The starting design was a nanobody that sat across a helix-turn-helix (HTH) domain-containing protein from Sulfolobaceae, holding it with all three CDR loops. We will number residues sequentially along each chain, without an antibody scheme.

Target: MDMELTPRLQDIIEILKVKGEVNVQDLALQLKVSPKTAKGYVRELERLGYASMDESGNIKLALDNSNQIEKNS

Starting nanobody: QVQLVESGGGLVQPGGSLRLSCAASGITGGINVYGWYRQAPGKQRELVARSLGRGSTEYADSVKGRFTISRDNDKSTVYLQMNSLKPEDTAVYYCNIRNLNLDTVRISESWGQGTQVTVSS

Modelled complex:
Amino acid sequence: MDMELTPRLQDIIEILKVKGEVNVQDLALQLKVSPKTAKGYVRELERLGYASMDESGNIKLALDNSNQIEKNS
Amino acid sequence: QVQLVESGGGLVQPGGSLRLSCAASGITGGINVYGWYRQAPGKQRELVARSLGRGSTEYADSVKGRFTISRDNDKSTVYLQMNSLKPEDTAVYYCNIRNLNLDTVRISESWGQGTQVTVSS
Repeated sequence: MDMELTPRLQDIIEILKVKGEVNVQDLALQLKVSPKTAKGYVRELERLGYASMDESGNIKLALDNSNQIEKNS
Repeated sequence: QVQLVESGGGLVQPGGSLRLSCAASGITGGINVYGWYRQAPGKQRELVARSLGRGSTEYADSVKGRFTISRDNDKSTVYLQMNSLKPEDTAVYYCNIRNLNLDTVRISESWGQGTQVTVSS
């Protein structure tokens, strides 16, 4: 069964594909929303398992390559 | 199309262990979130364990410390090691994958047919 992300969440995925890493404050500026609203979008992507945000607000896609390191340890 | 085949279920005494495997085929690139769910008779399907990107894992409170999810990306296989099994763990266990395709930005979800785990004296 196919599922769709909301258009806003799709936009964030596209931004992360292009930039690799983006700070949540810069994301908020690009999306023309408040930092609180941008954080809410990122938290949803984190809940789905597709993105992560660190304590400094830097956001990356949750790429599968990180899982191989734990498996081989 | 993604296909999932679970194995490793069976009948085990309380306190015993089982290791479930889920072999996946048809997986393409993107970001994959793997999960084990279970459904006991008359109950709703519930999350047991989830393997997220960047090595993160999540567990239902009822299985923490007893169950471990792991994955082998080279073999497209996810595992659930179940230790200290209790009668309450009796259920059909289902493997699940949610794939984010990075080209289309769409999520696809696939389920296995399930494997029975019965914990009984």

The structures and binding effects here all came from computation, so take them as plausible guesses rather than measurements.

In CDR1, Ile31 lay against target Tyr50 and Leu61 through Leu63, while Val33 covered target Gly49 and Tyr50. CDR2 rested on target Gly49 and Ala62, and framework Arg71 formed a salt bridge with target Asp64. CDR3 ran from the target helix bearing Ile13 and Lys17 to the N-terminal strand, where the two backbones paired. Each new design was made from the best so far, the incumbent.

## Position 33

The thing to know about Val33 to Asp is that it was predicted to weaken the interaction. Valine had nestled against target Gly49 and Tyr50, whereas aspartate only grazed them. A charged group was probably a poor replacement on this uncharged patch.

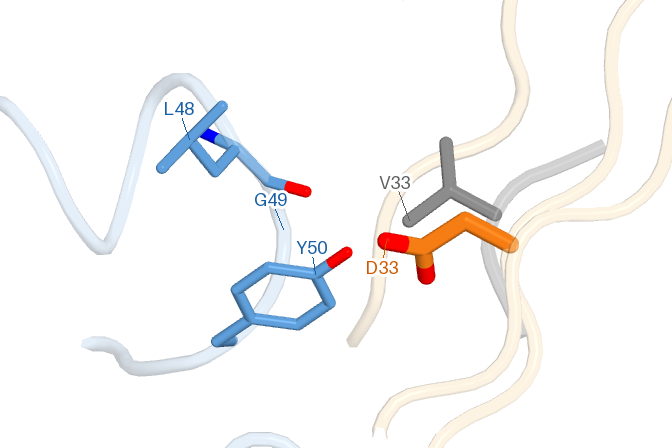
Binder Val33 to Asp near target Leu48, Gly49 and Tyr50, with the old side chain gray, the new one orange and target residues blue. Each close-up shows one of several predicted models, with close polar atoms joined by dashes; some don't hold up in repeat predictions, and the text doesn't count them.

## Tryptophan at 53

Gly53 to Trp was expected to be detrimental to binding, relative to the incumbent. Glycine had hardly met the target, and tryptophan reached target Ser52, Ala62 and Asp64. But the nanobody shifted and its Arg54 left target Ala62, suggesting too little room for the ring.

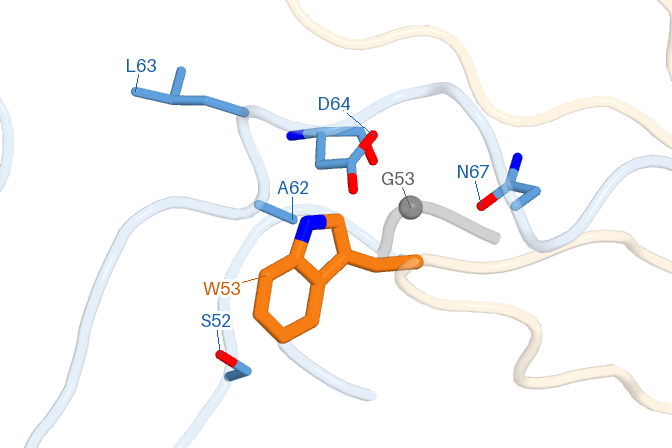
Binder Gly53 to Trp beside target Ser52, Ala62 and Asp64.

## Phenylalanine at 53

For binding, Gly53 to Phe was computed to be harmful. This ring also settled on target Ser52 and Ala62, and again the pose moved and binder Arg54 lost its packing. The new contacts apparently did not repay the displacement.

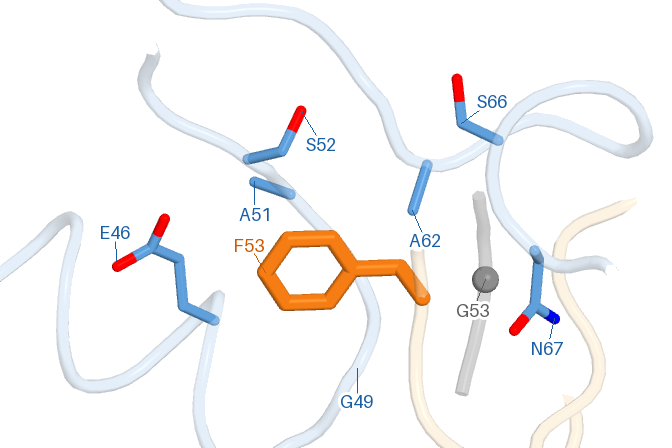
Binder Gly53 to Phe near target Gly49, Ser52 and Ala62.

## Position 107

Relative to the incumbent, the Ile107 to Thr design was predicted to bind about the same. Threonine gave up packing on target Met3 but still hydrogen-bonded to its backbone and leaned on target Leu5 and Tyr50. Binder Arg98 moved onto Met3, perhaps compensating.

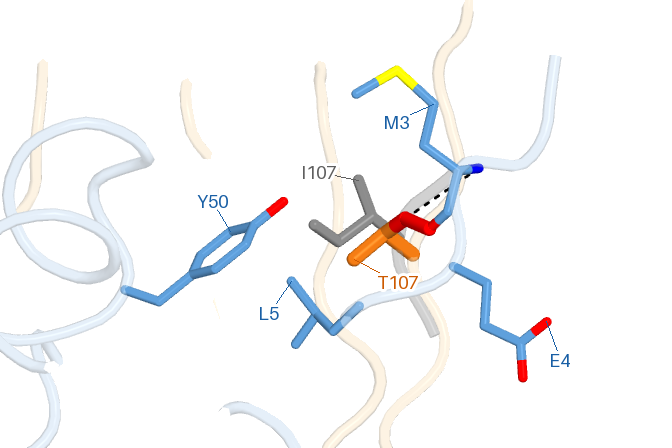
Binder Ile107 to Thr among target Met3, Leu5 and Tyr50.

## Position 31

Set Ile31 to Gly against the incumbent, and the prediction came out worse. Isoleucine had filled the space between target Tyr50, Leu61, Ala62 and Leu63. Glycine merely skimmed this hydrophobic patch, which seemed to need a substantial side chain.

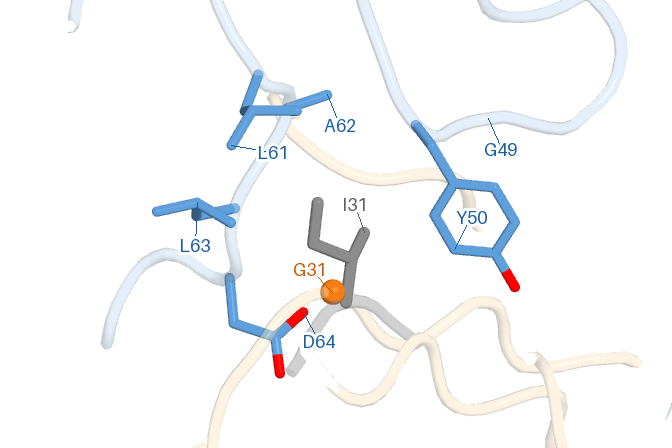
Binder Ile31 to Gly facing target Tyr50, Leu61, Ala62 and Leu63.

## Positions 50, 52 and 54

Arg50 to Asp, Leu52 to Tyr and Arg54 to Lys together weakened the modelled interaction. Aspartate lost a faint contact with target Arg47, tyrosine stayed on target Gly49, and lysine kept target Ala62 but dropped the hydrogen bond to target Ser52. The pose shifted, and we cannot blame any one substitution.

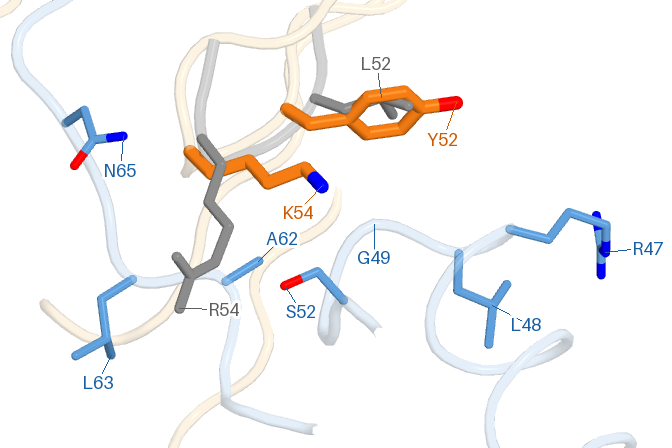
Binder Arg54 to Lys and Leu52 to Tyr near target Gly49, Ser52 and Ala62.

## Positions 31, 105 and 107

Ile31 to Leu, Val105 to Ile and Ile107 to Val were, as a set, expected to be unfavorable for binding. Leu31 lost target Ala62, Ile105 lost target Glu14, and Val107 lost the backbone hydrogen bond to target Met3. All stayed hydrophobic, so shape presumably mattered, though their separate effects were unknown.

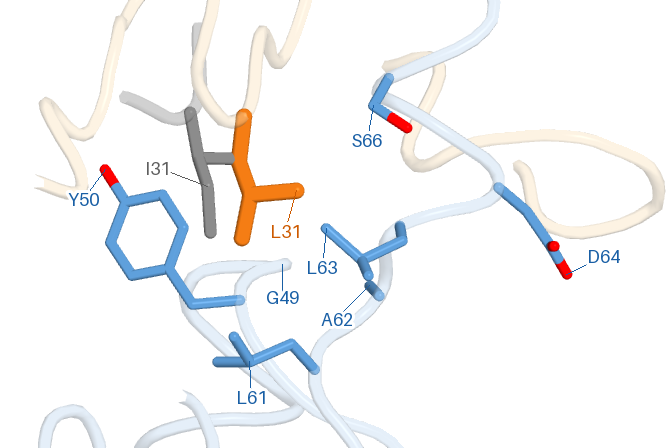
Binder Ile31 to Leu beside target Tyr50, Leu61 and Leu63.

## Position 50

In the prediction, Arg50 to Trp did great harm to binding. Arginine had only brushed target Arg47, yet with tryptophan no reliable bound arrangement emerged. That faint contact did not explain so large a loss.

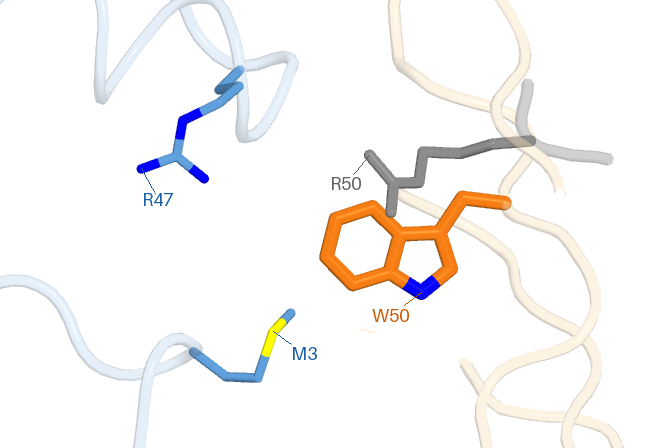
Binder Arg50 to Trp with target Met3 and Arg47.

## Position 56

The Ser56 to Arg design was predicted to bind better than the incumbent. Serine had scarcely reached target Glu70, while arginine hydrogen-bonded to the backbone of target Glu46, a plausible benefit of its length. Binder Arg54 also gained a backbone hydrogen bond to target Asp64. This design became the incumbent.

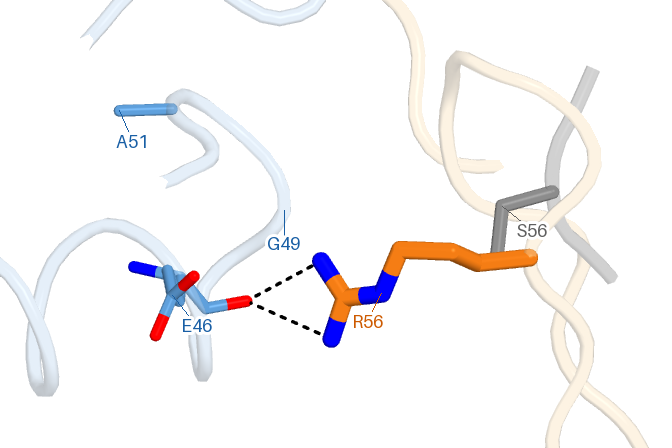
Binder Ser56 to Arg near target Glu46, Gly49 and Ala51.

## Threonine at 53

Comparing Gly53 to Thr with the new incumbent gave an equivalent prediction. Where glycine had made glancing contact, threonine hydrogen-bonded to the backbone of target Ala62 and packed along Ala62 through Asp64. Binder Ile31, Val33 and Arg54 each lost a contact, perhaps cancelling the gain, so glycine stayed.

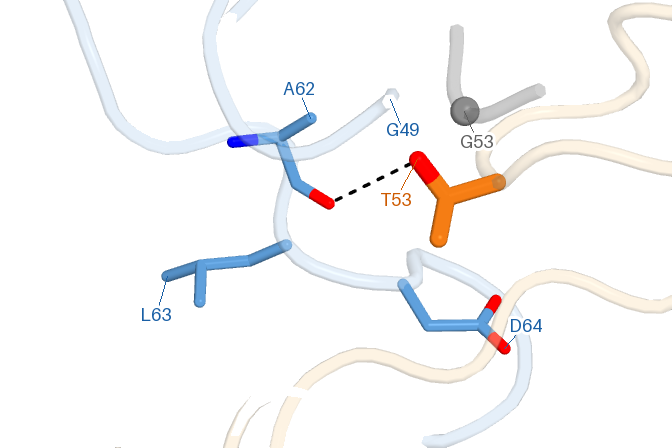
Binder Gly53 to Thr beside target Ala62, Leu63 and Asp64.

## Position 54

What matters about Arg54 to Gly is that it strengthened the predicted interaction. Arginine had made packing contacts and hydrogen bonds, but it also held a positive charge near target Lys60. With glycine the pose shifted, and binder Gly53 formed a backbone hydrogen bond with target Gly49. Less repulsion and a freer loop may both have helped. We carry Gly54 forward.

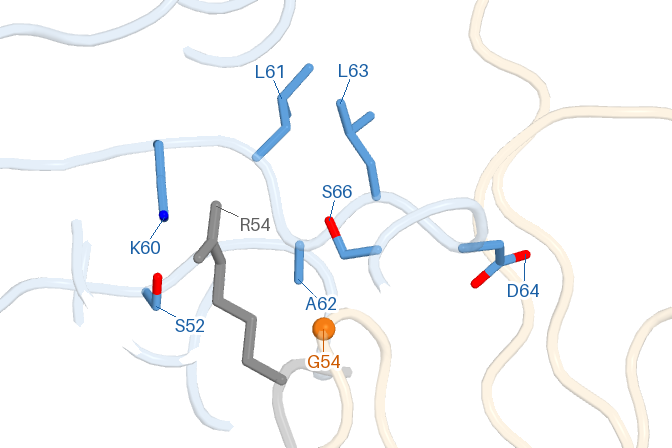
Binder Arg54 to Gly near target Lys60, Ala62 and Asp64.

## Position 109

Glu109 to Val was expected to be neutral for binding. In this incumbent, glutamate only grazed target Met1, and valine engaged the N-terminus little more. Binder Arg98 gained contacts with target Leu48 and Tyr50, while binder Arg50 lost a hydrogen bond to target Arg47. Glutamate remained.

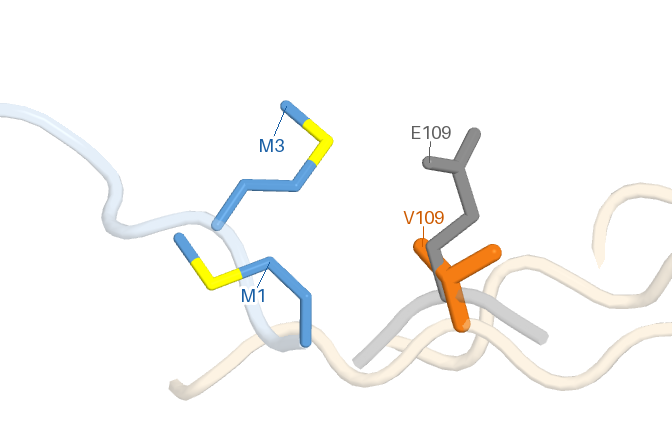
Binder Glu109 to Val by target Met1 and Met3.

## Position 100

For computed binding, Leu100 to Ile was very harmful. Both isomers lay on target Ile13 and Tyr50, but backbone hydrogen bonds vanished from binder Gly53, Arg98 and Val105 to target Gly49, Tyr50 and Gln10, respectively. Branching nearer the backbone may have disturbed how the loops sat.

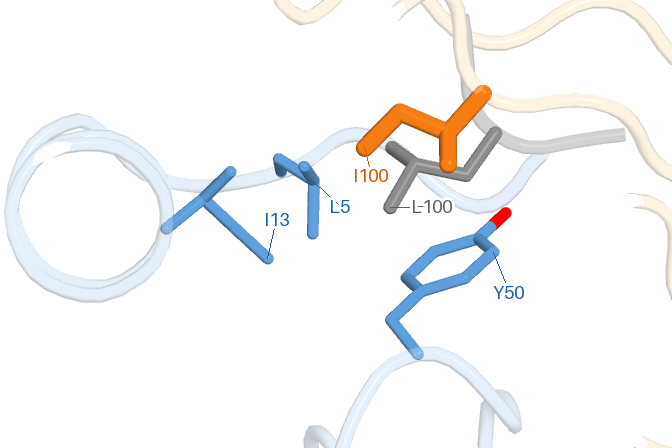
Binder Leu100 to Ile among target Leu5, Ile13 and Tyr50.

## Isoleucine at 52

Against the incumbent, the Leu52 to Ile design was predicted to bind worse. Isoleucine still covered target Gly49, but the pose moved, breaking the hydrogen bonds from binder Gly53 and Arg56 to the target backbone. Here too, the earlier branch may have fitted poorly.

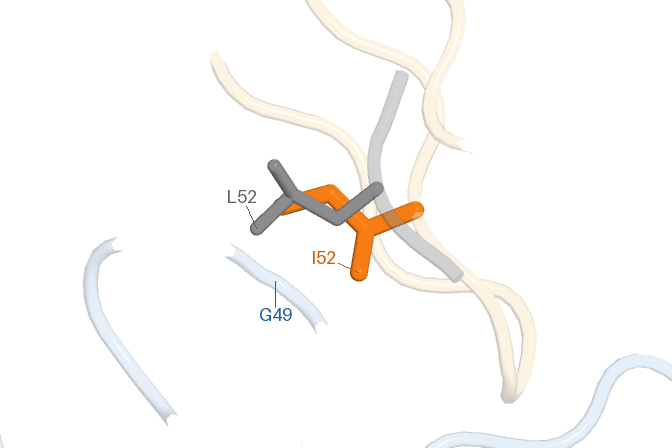
Binder Leu52 to Ile over target Gly49.

## Position 104

Thr104 to Tyr came out level with the incumbent in predicted binding. Neither side chain made lasting contact with the target, so the ring presumably had nothing to offer, and it was not kept.

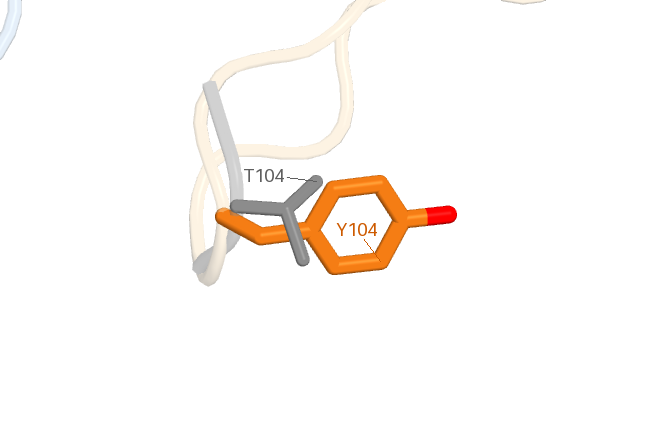
Binder Thr104 to Tyr, with no target residue near enough to draw.

## Methionine at 52

The point about Leu52 to Met is that it left the modelled interaction about as strong. Methionine, flexible and unbranched, preserved the packing on target Gly49 and added a backbone hydrogen bond to target Gln68. Binder Arg50 lost its bond to target Arg47, and leucine stayed.

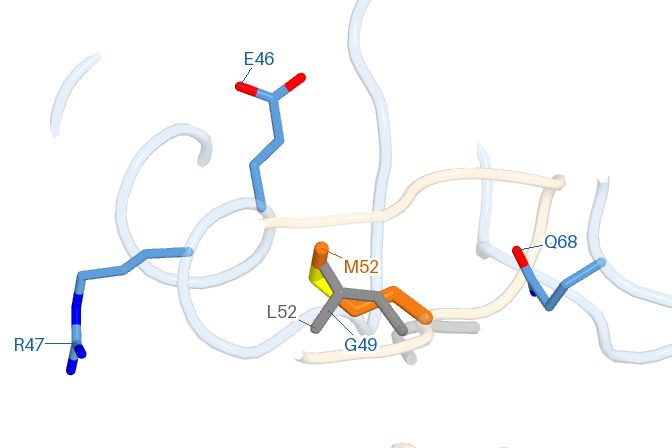
Binder Leu52 to Met near target Arg47, Gly49 and Gln68.

## Position 98

Arg98 to Phe was expected to be detrimental to binding. The backbone hydrogen bond to target Tyr50 survived, and the ring reached target Met3. However, binder Leu100 left target Ile13 and binder Val105 lost its bond to target Gln10, suggesting that the ring pulled CDR3 away from the helix.

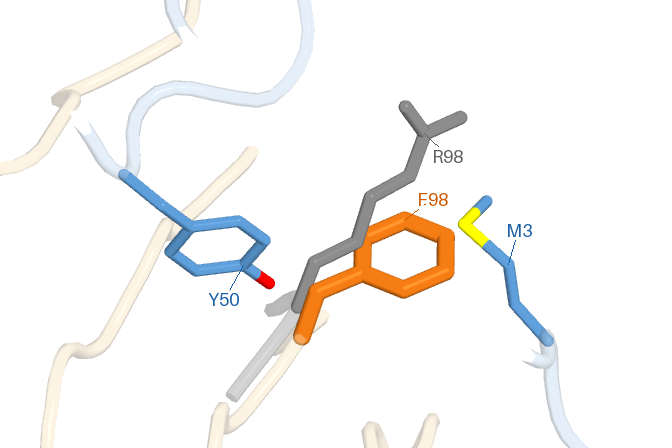
Binder Arg98 to Phe with target Met3 and Tyr50.

## Positions 98, 99 and 103

Arg98 to Lys, Asn99 to Trp and Asp103 to Ala were together predicted to benefit binding. Lysine kept the backbone bond to target Tyr50, while positions 99 and 103 still only brushed target Tyr50 and Lys17. The gains lay elsewhere: binder Arg50 hydrogen-bonded to the backbone of target Leu48, Ser108 bonded to target Asp2, and Glu109 packed against target Met3, although Leu100 lost target Ile13. No single substitution could take the credit, and all three were kept.

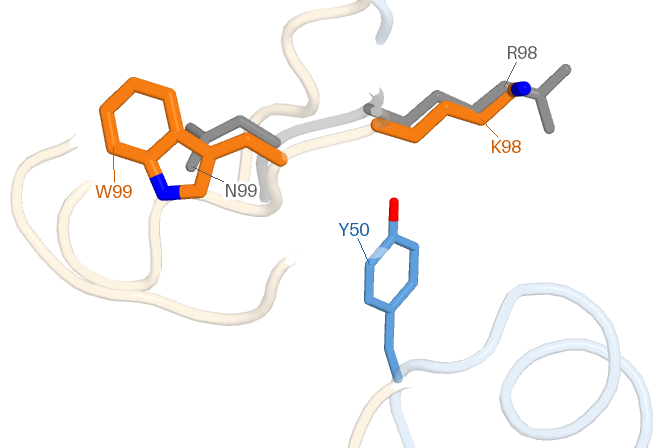
Binder Arg98 to Lys and Asn99 to Trp near target Tyr50.

## What the target asked for

That last design was the best overall, combining Arg54 to Gly, Ser56 to Arg, Arg98 to Lys, Asn99 to Trp and Asp103 to Ala. It was predicted to bind far better than the start, with a confidently modelled interface.

Final nanobody: QVQLVESGGGLVQPGGSLRLSCAASGITGGINVYGWYRQAPGKQRELVARSLGGGRTEYADSVKGRFTISRDNDKSTVYLQMNSLKPEDTAVYYCNIKWLNLATVRISESWGQGTQVTVSS

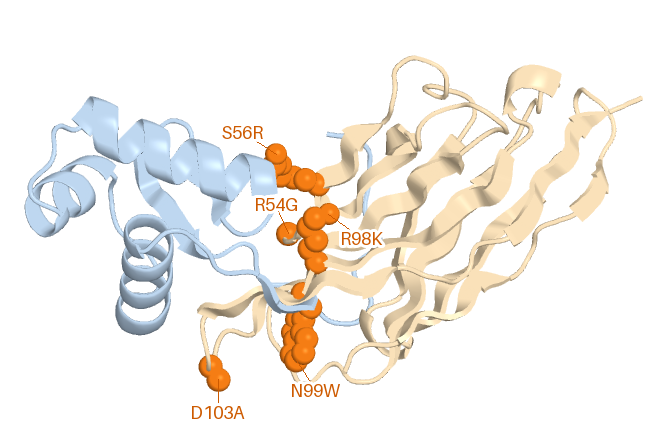
The final complex, with the target pale blue, the binder pale orange and side chains that differ from the start as orange spheres.

The predictions favored closely fitted hydrophobic side chains around target Tyr50, namely binder Ile31, Val33 and Leu100, with Ile107 alongside, where threonine was also tolerated. Binder Leu102 and Val105 held the target helix, while residues 106 through 109 engaged the N-terminal end and Arg71 paired with target Asp64. Lysine or arginine served at binder position 98.

In CDR2, the predictions favored close approach to the target backbone: leucine or methionine at 52, a small residue at 53, glycine at 54, and arginines at 50 and 56 to donate hydrogen bonds. They argued against aspartate at 33, glycine at 31, arginine at 54 beside target Lys60, aromatic rings at 50, 53 or 98, and even the modest step from leucine to isoleucine at 52 or 100.